# Remodelling a minibinder against a blue copper protein

The starting design was an 83-residue helical minibinder that laid its third and fourth helices across a loop-rich surface of the target, a blue (type 1) copper domain-containing protein from Endozoicomonadaceae.

Target sequence: MRSNCLKWMTVLVGTVAFTVSSALYAAGSQGHHNHDLKDHPMPHHSRASAGTPGKAEHVDRTLSITMHDNMRYNLEELHVTSGETIRFIIINQGKIPHEFTIGNHQSLLAHRDMMRQIPDMHHEEENAITLNAGESGELIWTFGSSTNMQAACLLPGHYEAGMKMEIRLH

Starting binder: QLSEEEEEEEFKKLAIKFYELLQKAERDDNNEEVSKLLKKFEKELKKYSADARLYGLYKVSYQYSDDIAAKLFKIFSKRIDKE

Backbone model:
Amino acid sequence: MRSNCLKWMTVLVGTVAFTVSSALYAAGSQGHHNHDLKDHPMPHHSRASAGTPGKAEHVDRTLSITMHDNMRYNLEELHVTSGETIRFIIINQGKIPHEFTIGNHQSLLAHRDMMRQIPDMHHEEENAITLNAGESGELIWTFGSSTNMQAACLLPGHYEAGMKMEIRLH
Amino acid sequence: QLSEEEEEEEFKKLAIKFYELLQKAERDDNNEEVSKLLKKFEKELKKYSADARLYGLYKVSYQYSDDIAAKLFKIFSKRIDKE
Repeated sequence: MRSNCLKWMTVLVGTVAFTVSSALYAAGSQGHHNHDLKDHPMPHHSRASAGTPGKAEHVDRTLSITMHDNMRYNLEELHVTSGETIRFIIINQGKIPHEFTIGNHQSLLAHRDMMRQIPDMHHEEENAITLNAGESGELIWTFGSSTNMQAACLLPGHYEAGMKMEIRLH
Repeated sequence: QLSEEEEEEEFKKLAIKFYELLQKAERDDNNEEVSKLLKKFEKELKKYSADARLYGLYKVSYQYSDDIAAKLFKIFSKRIDKE
């Protein structure tokens, strides 16, 4: 590891070095997403659910995802079924920070645009994990009914360079 | 002869130079110049180590955080796939 460059990069993103513990804690808290739907009737173009944080006792399968400095995950396409809970073991095998964020295409683009405004934003998302070089962590997700799902790195430039995995719902 | 830090910094300065040229070419609506600049940038990547390119472009993309900088990063990613 190159100490002078990696120190600089680690300092920029090192504050997002929480990994397994934070994801498990967030996944075990509460389903806050339900409350807004009760108070506002949805139009016929209702938002399809991208899913919710998964519970460890409900995991159907475990997958390993490696993140690389060529702006690729080790897997380009994942097939899931609605309601399936997957434990993702995520390993950053690169020399710069990378991210694994699950969402539908539109929500990922919106998040990327927000990241462009505030690249150092220390935003703990239940659907995302950001790892410094060599770090590993876990994200547990229960998939909903939404099509056009992806997992992606939304750090500046990474998505555009191809750092995404398509998620096919069956 | 350059240290890793010096090579990285030299590449970062080069990437910023291409960023500024691309920004001007896009403001001028000069798509031919944009294409020429991106091809020239790809040639320049060959003169630098993979680490210098990676760290330099990471910093440029972080500093500017826009579509122009992302084009440079995309060229880098495609080049790595060929290597």

On helix 3, Leu54, Tyr55 and Tyr58 gathered around the target's Ile96, while Tyr62 met its Pro156. On helix 4, Phe73 rested against target Met71, Gly157 and His158. Acidic binder residues formed salt bridges with the target's Arg2, Arg72, Lys95 and Arg116.

All structures and outcomes here were computed, and none was confirmed by experiment. Every replacement was made in the binder.

## 1. L54A

The calculation strongly disfavored L54A relative to the starting design. Leu54 had lain against target Asp69 and Ile96, and the alanine mutant could not be placed reliably. A methyl group was probably too short to fill that space.

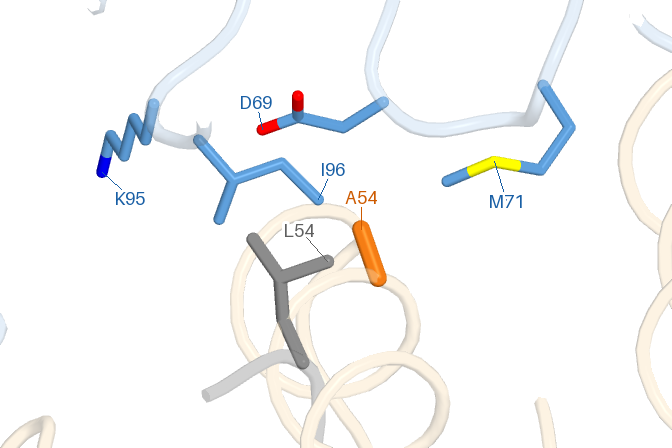
L54A beside target Asp69 and Ile96, with the old side chain in gray, the new one in orange and target residues in blue. Each close-up shows one of several predicted models, with close polar atoms joined by dashes; the description keeps to bonds found in a majority of the models.

## 2. D51E

D51E was expected to be a much weaker binder than the starting design. Asp51 had paired with target Arg2 and Lys95; the longer glutamate kept only Lys95, and the binder's Glu4, Glu8 and Tyr55 also lost interactions with Arg2. Releasing that arginine may have been costly because no new contact compensated.

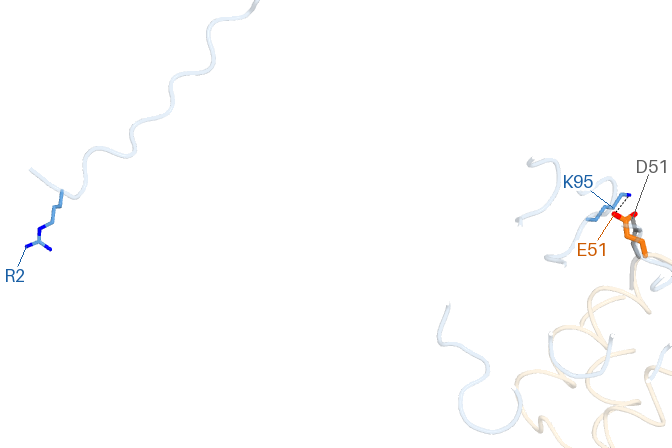
D51E with target Arg2 and Lys95.

## 3. A52E, D67S, K74E

Together, A52E, D67S and K74E left the prediction about level, so the starting design remained the current lead. Position 52 lost a marginal contact, and Glu74 still touched target Ala161. Ser67 gave up a salt bridge to target Arg116, but the binder shifted and its Asp66 took over that pairing, plausibly cancelling the loss.

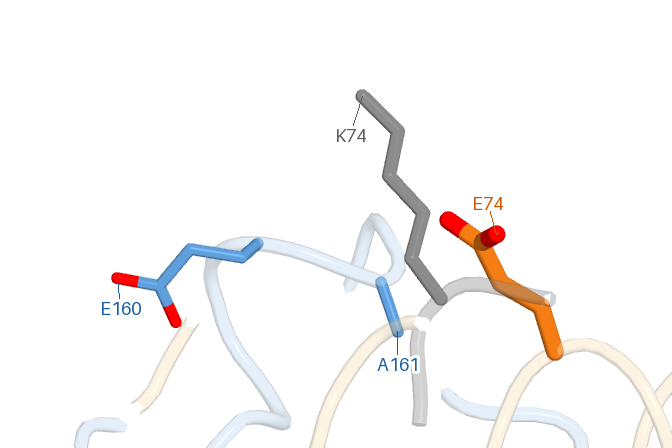
K74E near target Glu160 and Ala161.

## 4. A70G

A70G outperformed the starting design in silico by a wide margin and became the current lead. Ala70 had pressed against target Glu160, whereas glycine only grazed Gly157, Glu160 and Ala161. The binder settled into a new position, where its Asp66 formed salt bridges with target Arg112 and Arg116, although Glu4 and Glu8 lost their bonds to target Arg2. Removing the methyl group probably let helix 4 seat better and brought the aspartate within reach of both arginines.

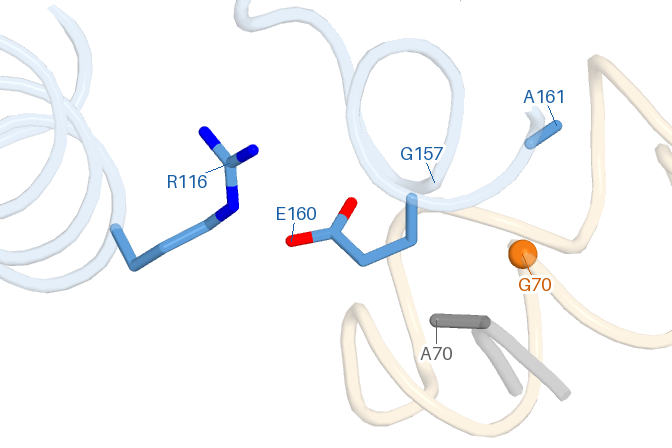
A70G among target Arg116, Gly157, Glu160 and Ala161.

## 5. D51M, F73Q, K74N

The mutant carrying D51M, F73Q and K74N fell far below the current lead in the calculation. Asp51 had paired with target Lys95, Phe73 had covered Met71 and His158, and Lys74 had touched Ala161. No dependable arrangement emerged for the mutant. Losing the acidic charge or the aromatic ring could each have hurt, but their effects could not be separated.

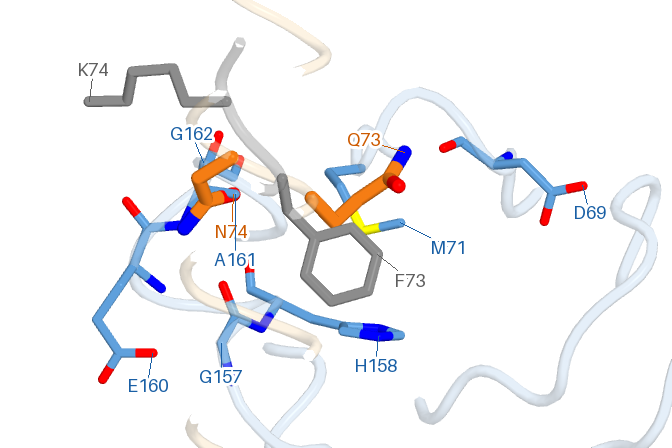
F73Q and K74N, overlaid on the earlier pose, near target Met71, His158 and Ala161.

## 6. S61I, D66I, G70F

Combining S61I, D66I and G70F gave a much weaker predicted binder than the current lead, with no trustworthy placement. Ser61 had only skimmed target Pro156, but Asp66 had held Arg112, Arg116 and the Gly157 backbone through polar bonds that an isoleucine side chain cannot make. Phenylalanine at 70 may also have obstructed the close approach that glycine allowed.

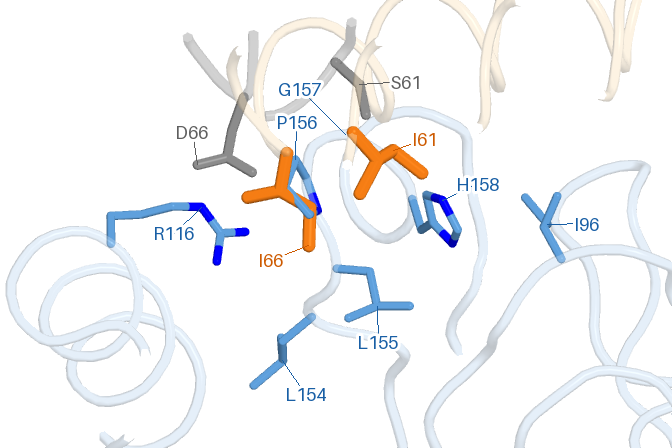
D66I and S61I, overlaid on the earlier pose, near target Arg116, Pro156 and Gly157.

## 7. Y62G, G70S, S77L

Y62G, G70S and S77L were, as a set, heavily disfavored against the current lead. Tyr62 had leaned on target Pro156 and Ser77 on Asn70; the new complex was too uncertain to read. Possible causes included losing the ring at 62, loosening helix 3 with glycine, and adding bulk at 70 or 77.

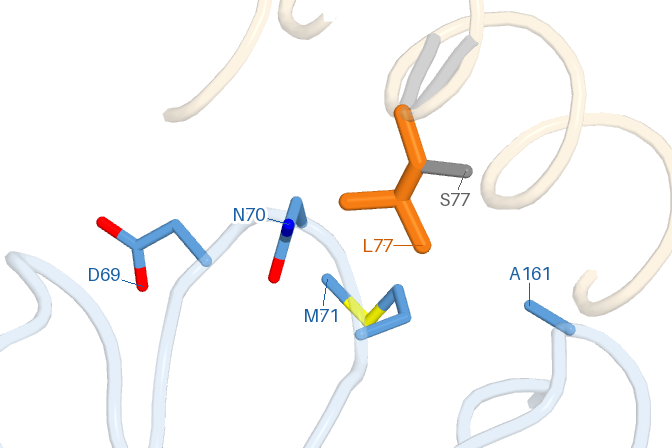
S77L, overlaid on the earlier pose, beside target Asp69, Asn70 and Met71.

## 8. L54F, F73W, F76Y

With L54F, F73W and F76Y, the design greatly underperformed the current lead in silico. Phe54 still met target Asp69 and Ile96, and Tyr76 stayed peripheral. Trp73 kept target Met71 but exchanged His158 for Ile96 and Gly157. The larger side chains may have fitted less well, though the contacts did not explain so large a drop.

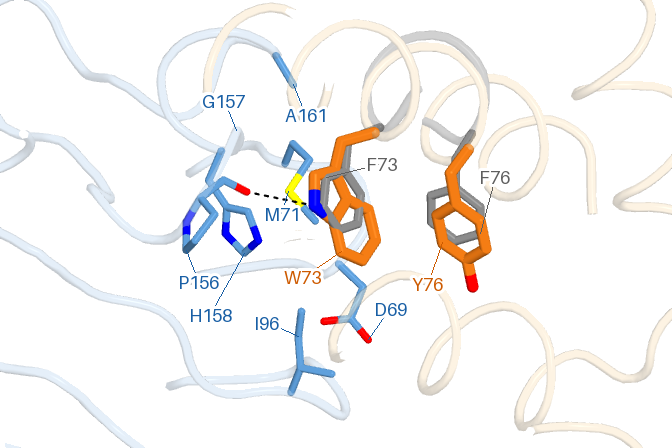
F73W and F76Y with target Asp69, Met71, Ile96 and His158.

## 9. Y55R, F73M, F76Y

The Y55R, F73M and F76Y mutant was expected to bind far more weakly than the current lead. Arg55 abandoned the tyrosine's contacts with target Lys95 and Ile96, while Met73 kept target Met71 but traded His158 for Ala161. The binder shifted, bringing Ser77 onto target Met71 and Ile80 onto Asn70, which apparently did not make up for the lost aromatic packing.

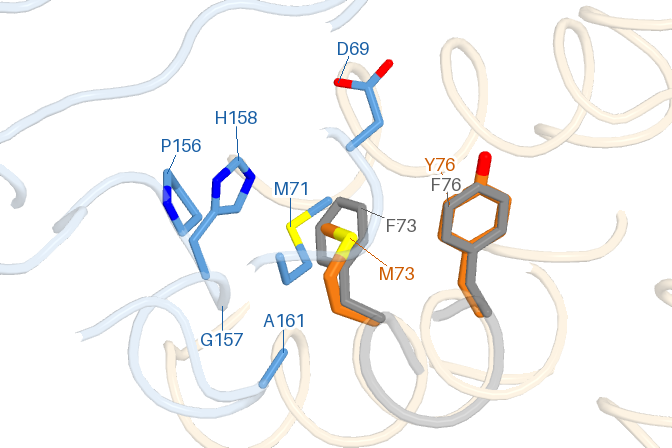
F73M and F76Y with target Asp69, Met71, His158 and Ala161.

## 10. D66N

D66N made little difference to the calculation and was not kept. Asparagine lost the salt bridges and the bond to target Gly157, yet stayed against Arg112 and Glu160 and hydrogen-bonded to Arg116. The binder's Tyr62 also gained a backbone hydrogen bond with that arginine. These bonds, plus relief from repulsion by Glu160, may have balanced the missing charge.

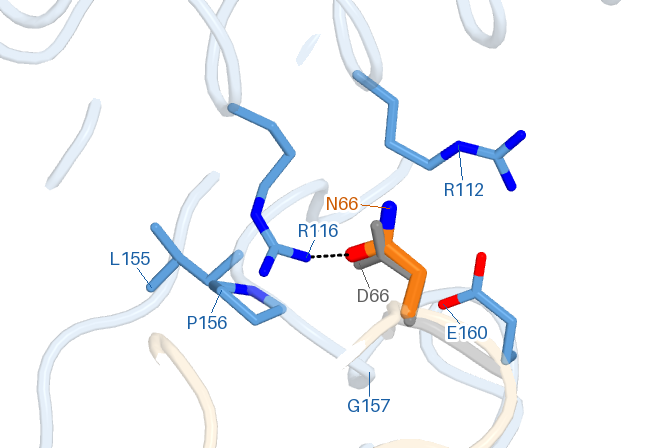
D66N among target Arg112, Arg116 and Glu160.

## 11. L54V, Y55F, D81E

L54V, Y55F and D81E together underperformed the current lead in silico. Val54 and Phe55 retained their partners around target Ile96, although valine is shorter than leucine and less suited to a helix. Glu81 lost the aspartate's hydrogen bond to target Asn70 and its salt bridge to Arg72, suggesting that side-chain length mattered there.

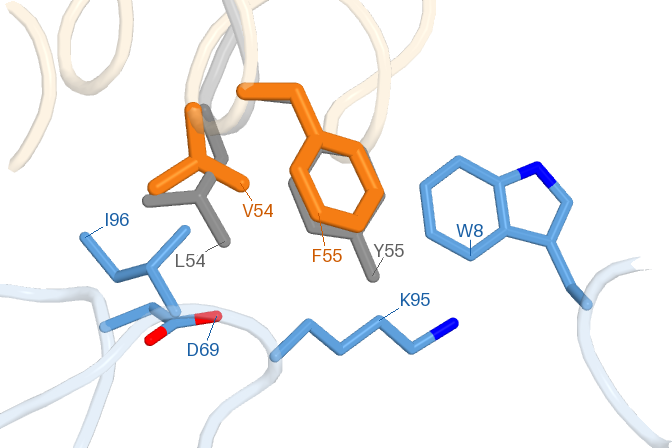
Y55F and L54V near target Asp69, Lys95 and Ile96, with the old binder overlaid on the new pose.

## 12. Y55F

Y55F alone was predicted to bind about as well as the current lead, which stayed in place. The ring still lay against target Lys95 and Ile96, and the binder's Asp51 added packing with Lys95. The hydroxyl seemed dispensable, pointing to L54V, D81E or the combination as the previous mutant's problem.

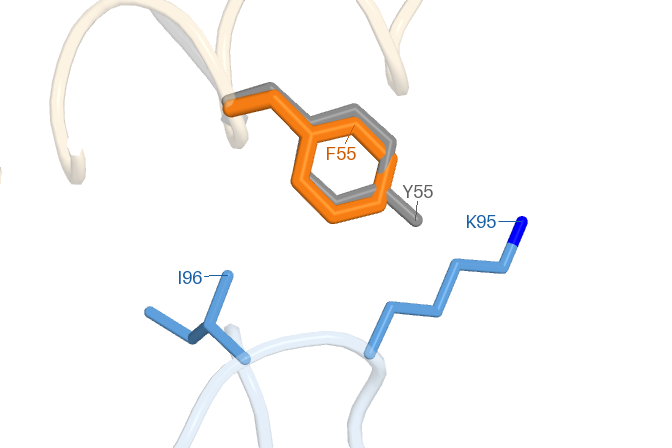
Y55F beside target Lys95 and Ile96.

## 13. N30D, Y62F, F76L

The calculation favored N30D, Y62F and F76L, and all three joined A70G in the current lead. Phe62 kept target Pro156 and added Leu155, a nonpolar pair suited to a ring without a hydroxyl. Leu76 lost a faint contact with target Asp69, while the binder's Ile80 settled against Asp69 and Asn70. Position 30 had no lasting target contact before or after. Better packing was a plausible cause, but no replacement was tested alone.

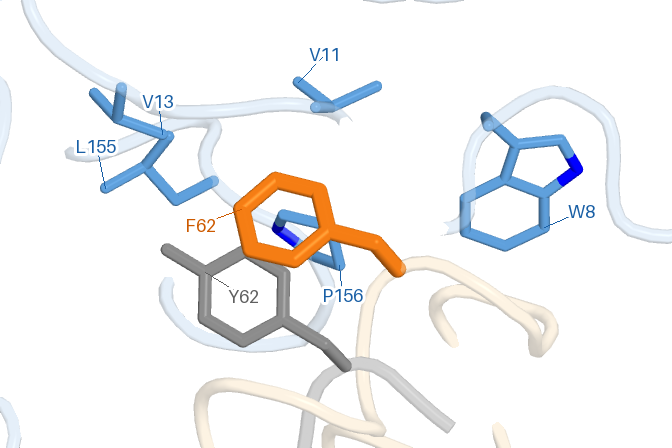
Y62F with target Leu155 and Pro156.

## 14. A69G

A69G performed much like the current lead in silico and was not adopted. Ala69 had brushed target Pro156 and Gly157; glycine brushed only Gly157. The binder's Phe73 gained contact with Gly157 as Asp66 lost its salt bridge to target Arg112, perhaps an even exchange.

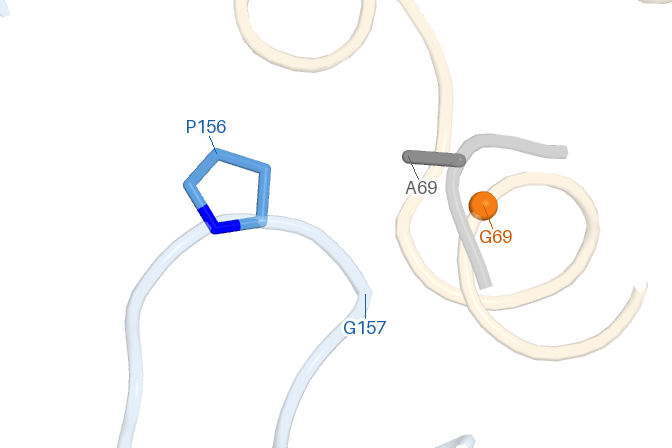
A69G beside target Pro156 and Gly157.

## 15. F62M, G70K, F73V

The combination of F62M, G70K and F73V was sharply disfavored by the calculation, and its position on the target was unresolved. It removed the rings that had covered target Leu155 and Pro156 from position 62, and Met71 and His158 from 73. Lysine at 70 might have paired with target Glu160, but probably lacked room. Any of these could have contributed.

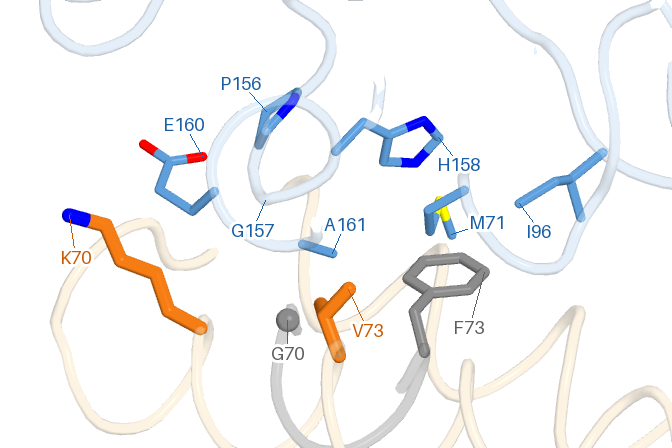
F73V and G70K near target Met71, His158 and Glu160.

## 16. D51E, Y55K, A69I

D51E, Y55K and A69I roughly matched the current lead in predicted binding and were not carried forward. Glu51 kept the salt bridge to target Lys95, Lys55 made only glancing contact with Lys95 and Ile96, and Ile69 remained marginal. The binder's Phe73 reached target Ile96, while Asp66 let go of Arg112. D51E, costly on its own earlier, was tolerated here, perhaps because the binder no longer relied on target Arg2.

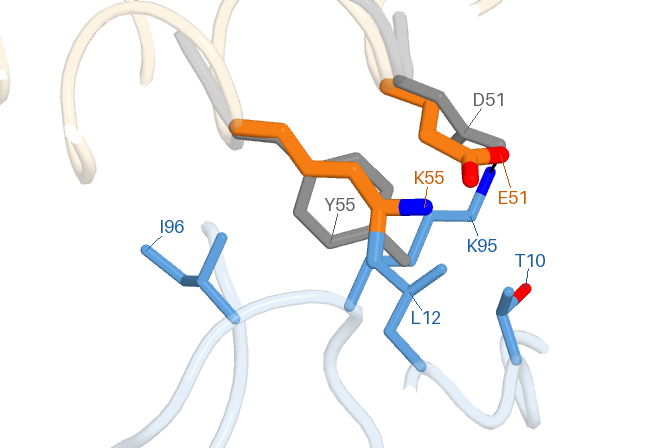
Y55K and D51E near target Lys95 and Ile96, with the old binder overlaid on the new pose.

## The final design and what the target wants

The best design was mutant 13, carrying N30D, Y62F, A70G and F76L. Its interface was confidently modelled, and it was expected to be a much stronger binder than the starting design.

Final binder: QLSEEEEEEEFKKLAIKFYELLQKAERDDDNEEVSKLLKKFEKELKKYSADARLYGLYKVSFQYSDDIAGKLFKILSKRIDKE

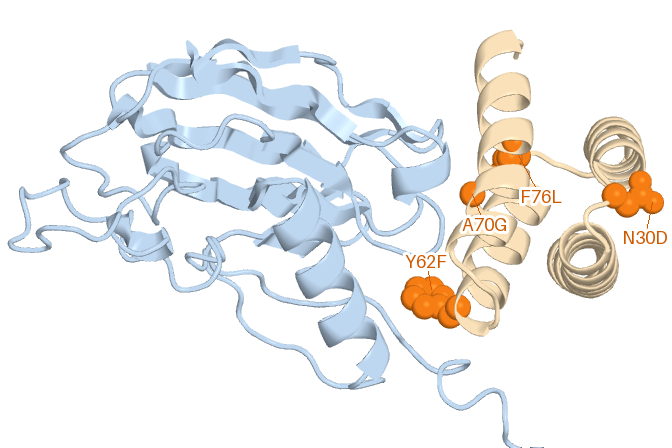
The final complex, with the target in pale blue, the binder in pale orange and side chains that differ from the start as orange spheres.

The predictions favored a nonpolar centre: binder Leu54 and Tyr58 against target Ile96, Phe62 over Leu155 and Pro156, and Phe73 against Met71 and His158. Glycine at binder position 70 gave the clearest single gain, probably by leaving room near target Glu160. Around this centre, the preferred design placed Asp51 by target Lys95, Asp66 by Arg112 and Arg116, and Asp81 by Asn70. Asparagine served about equally at 66, and positions 55 and 69 accepted some variation.

The calculations argued most directly against trimming Leu54 to alanine. Replacing Phe73, removing the ring at 62 or putting a larger residue back at 70 also looked best avoided, though those warnings came mainly from mutants with several replacements.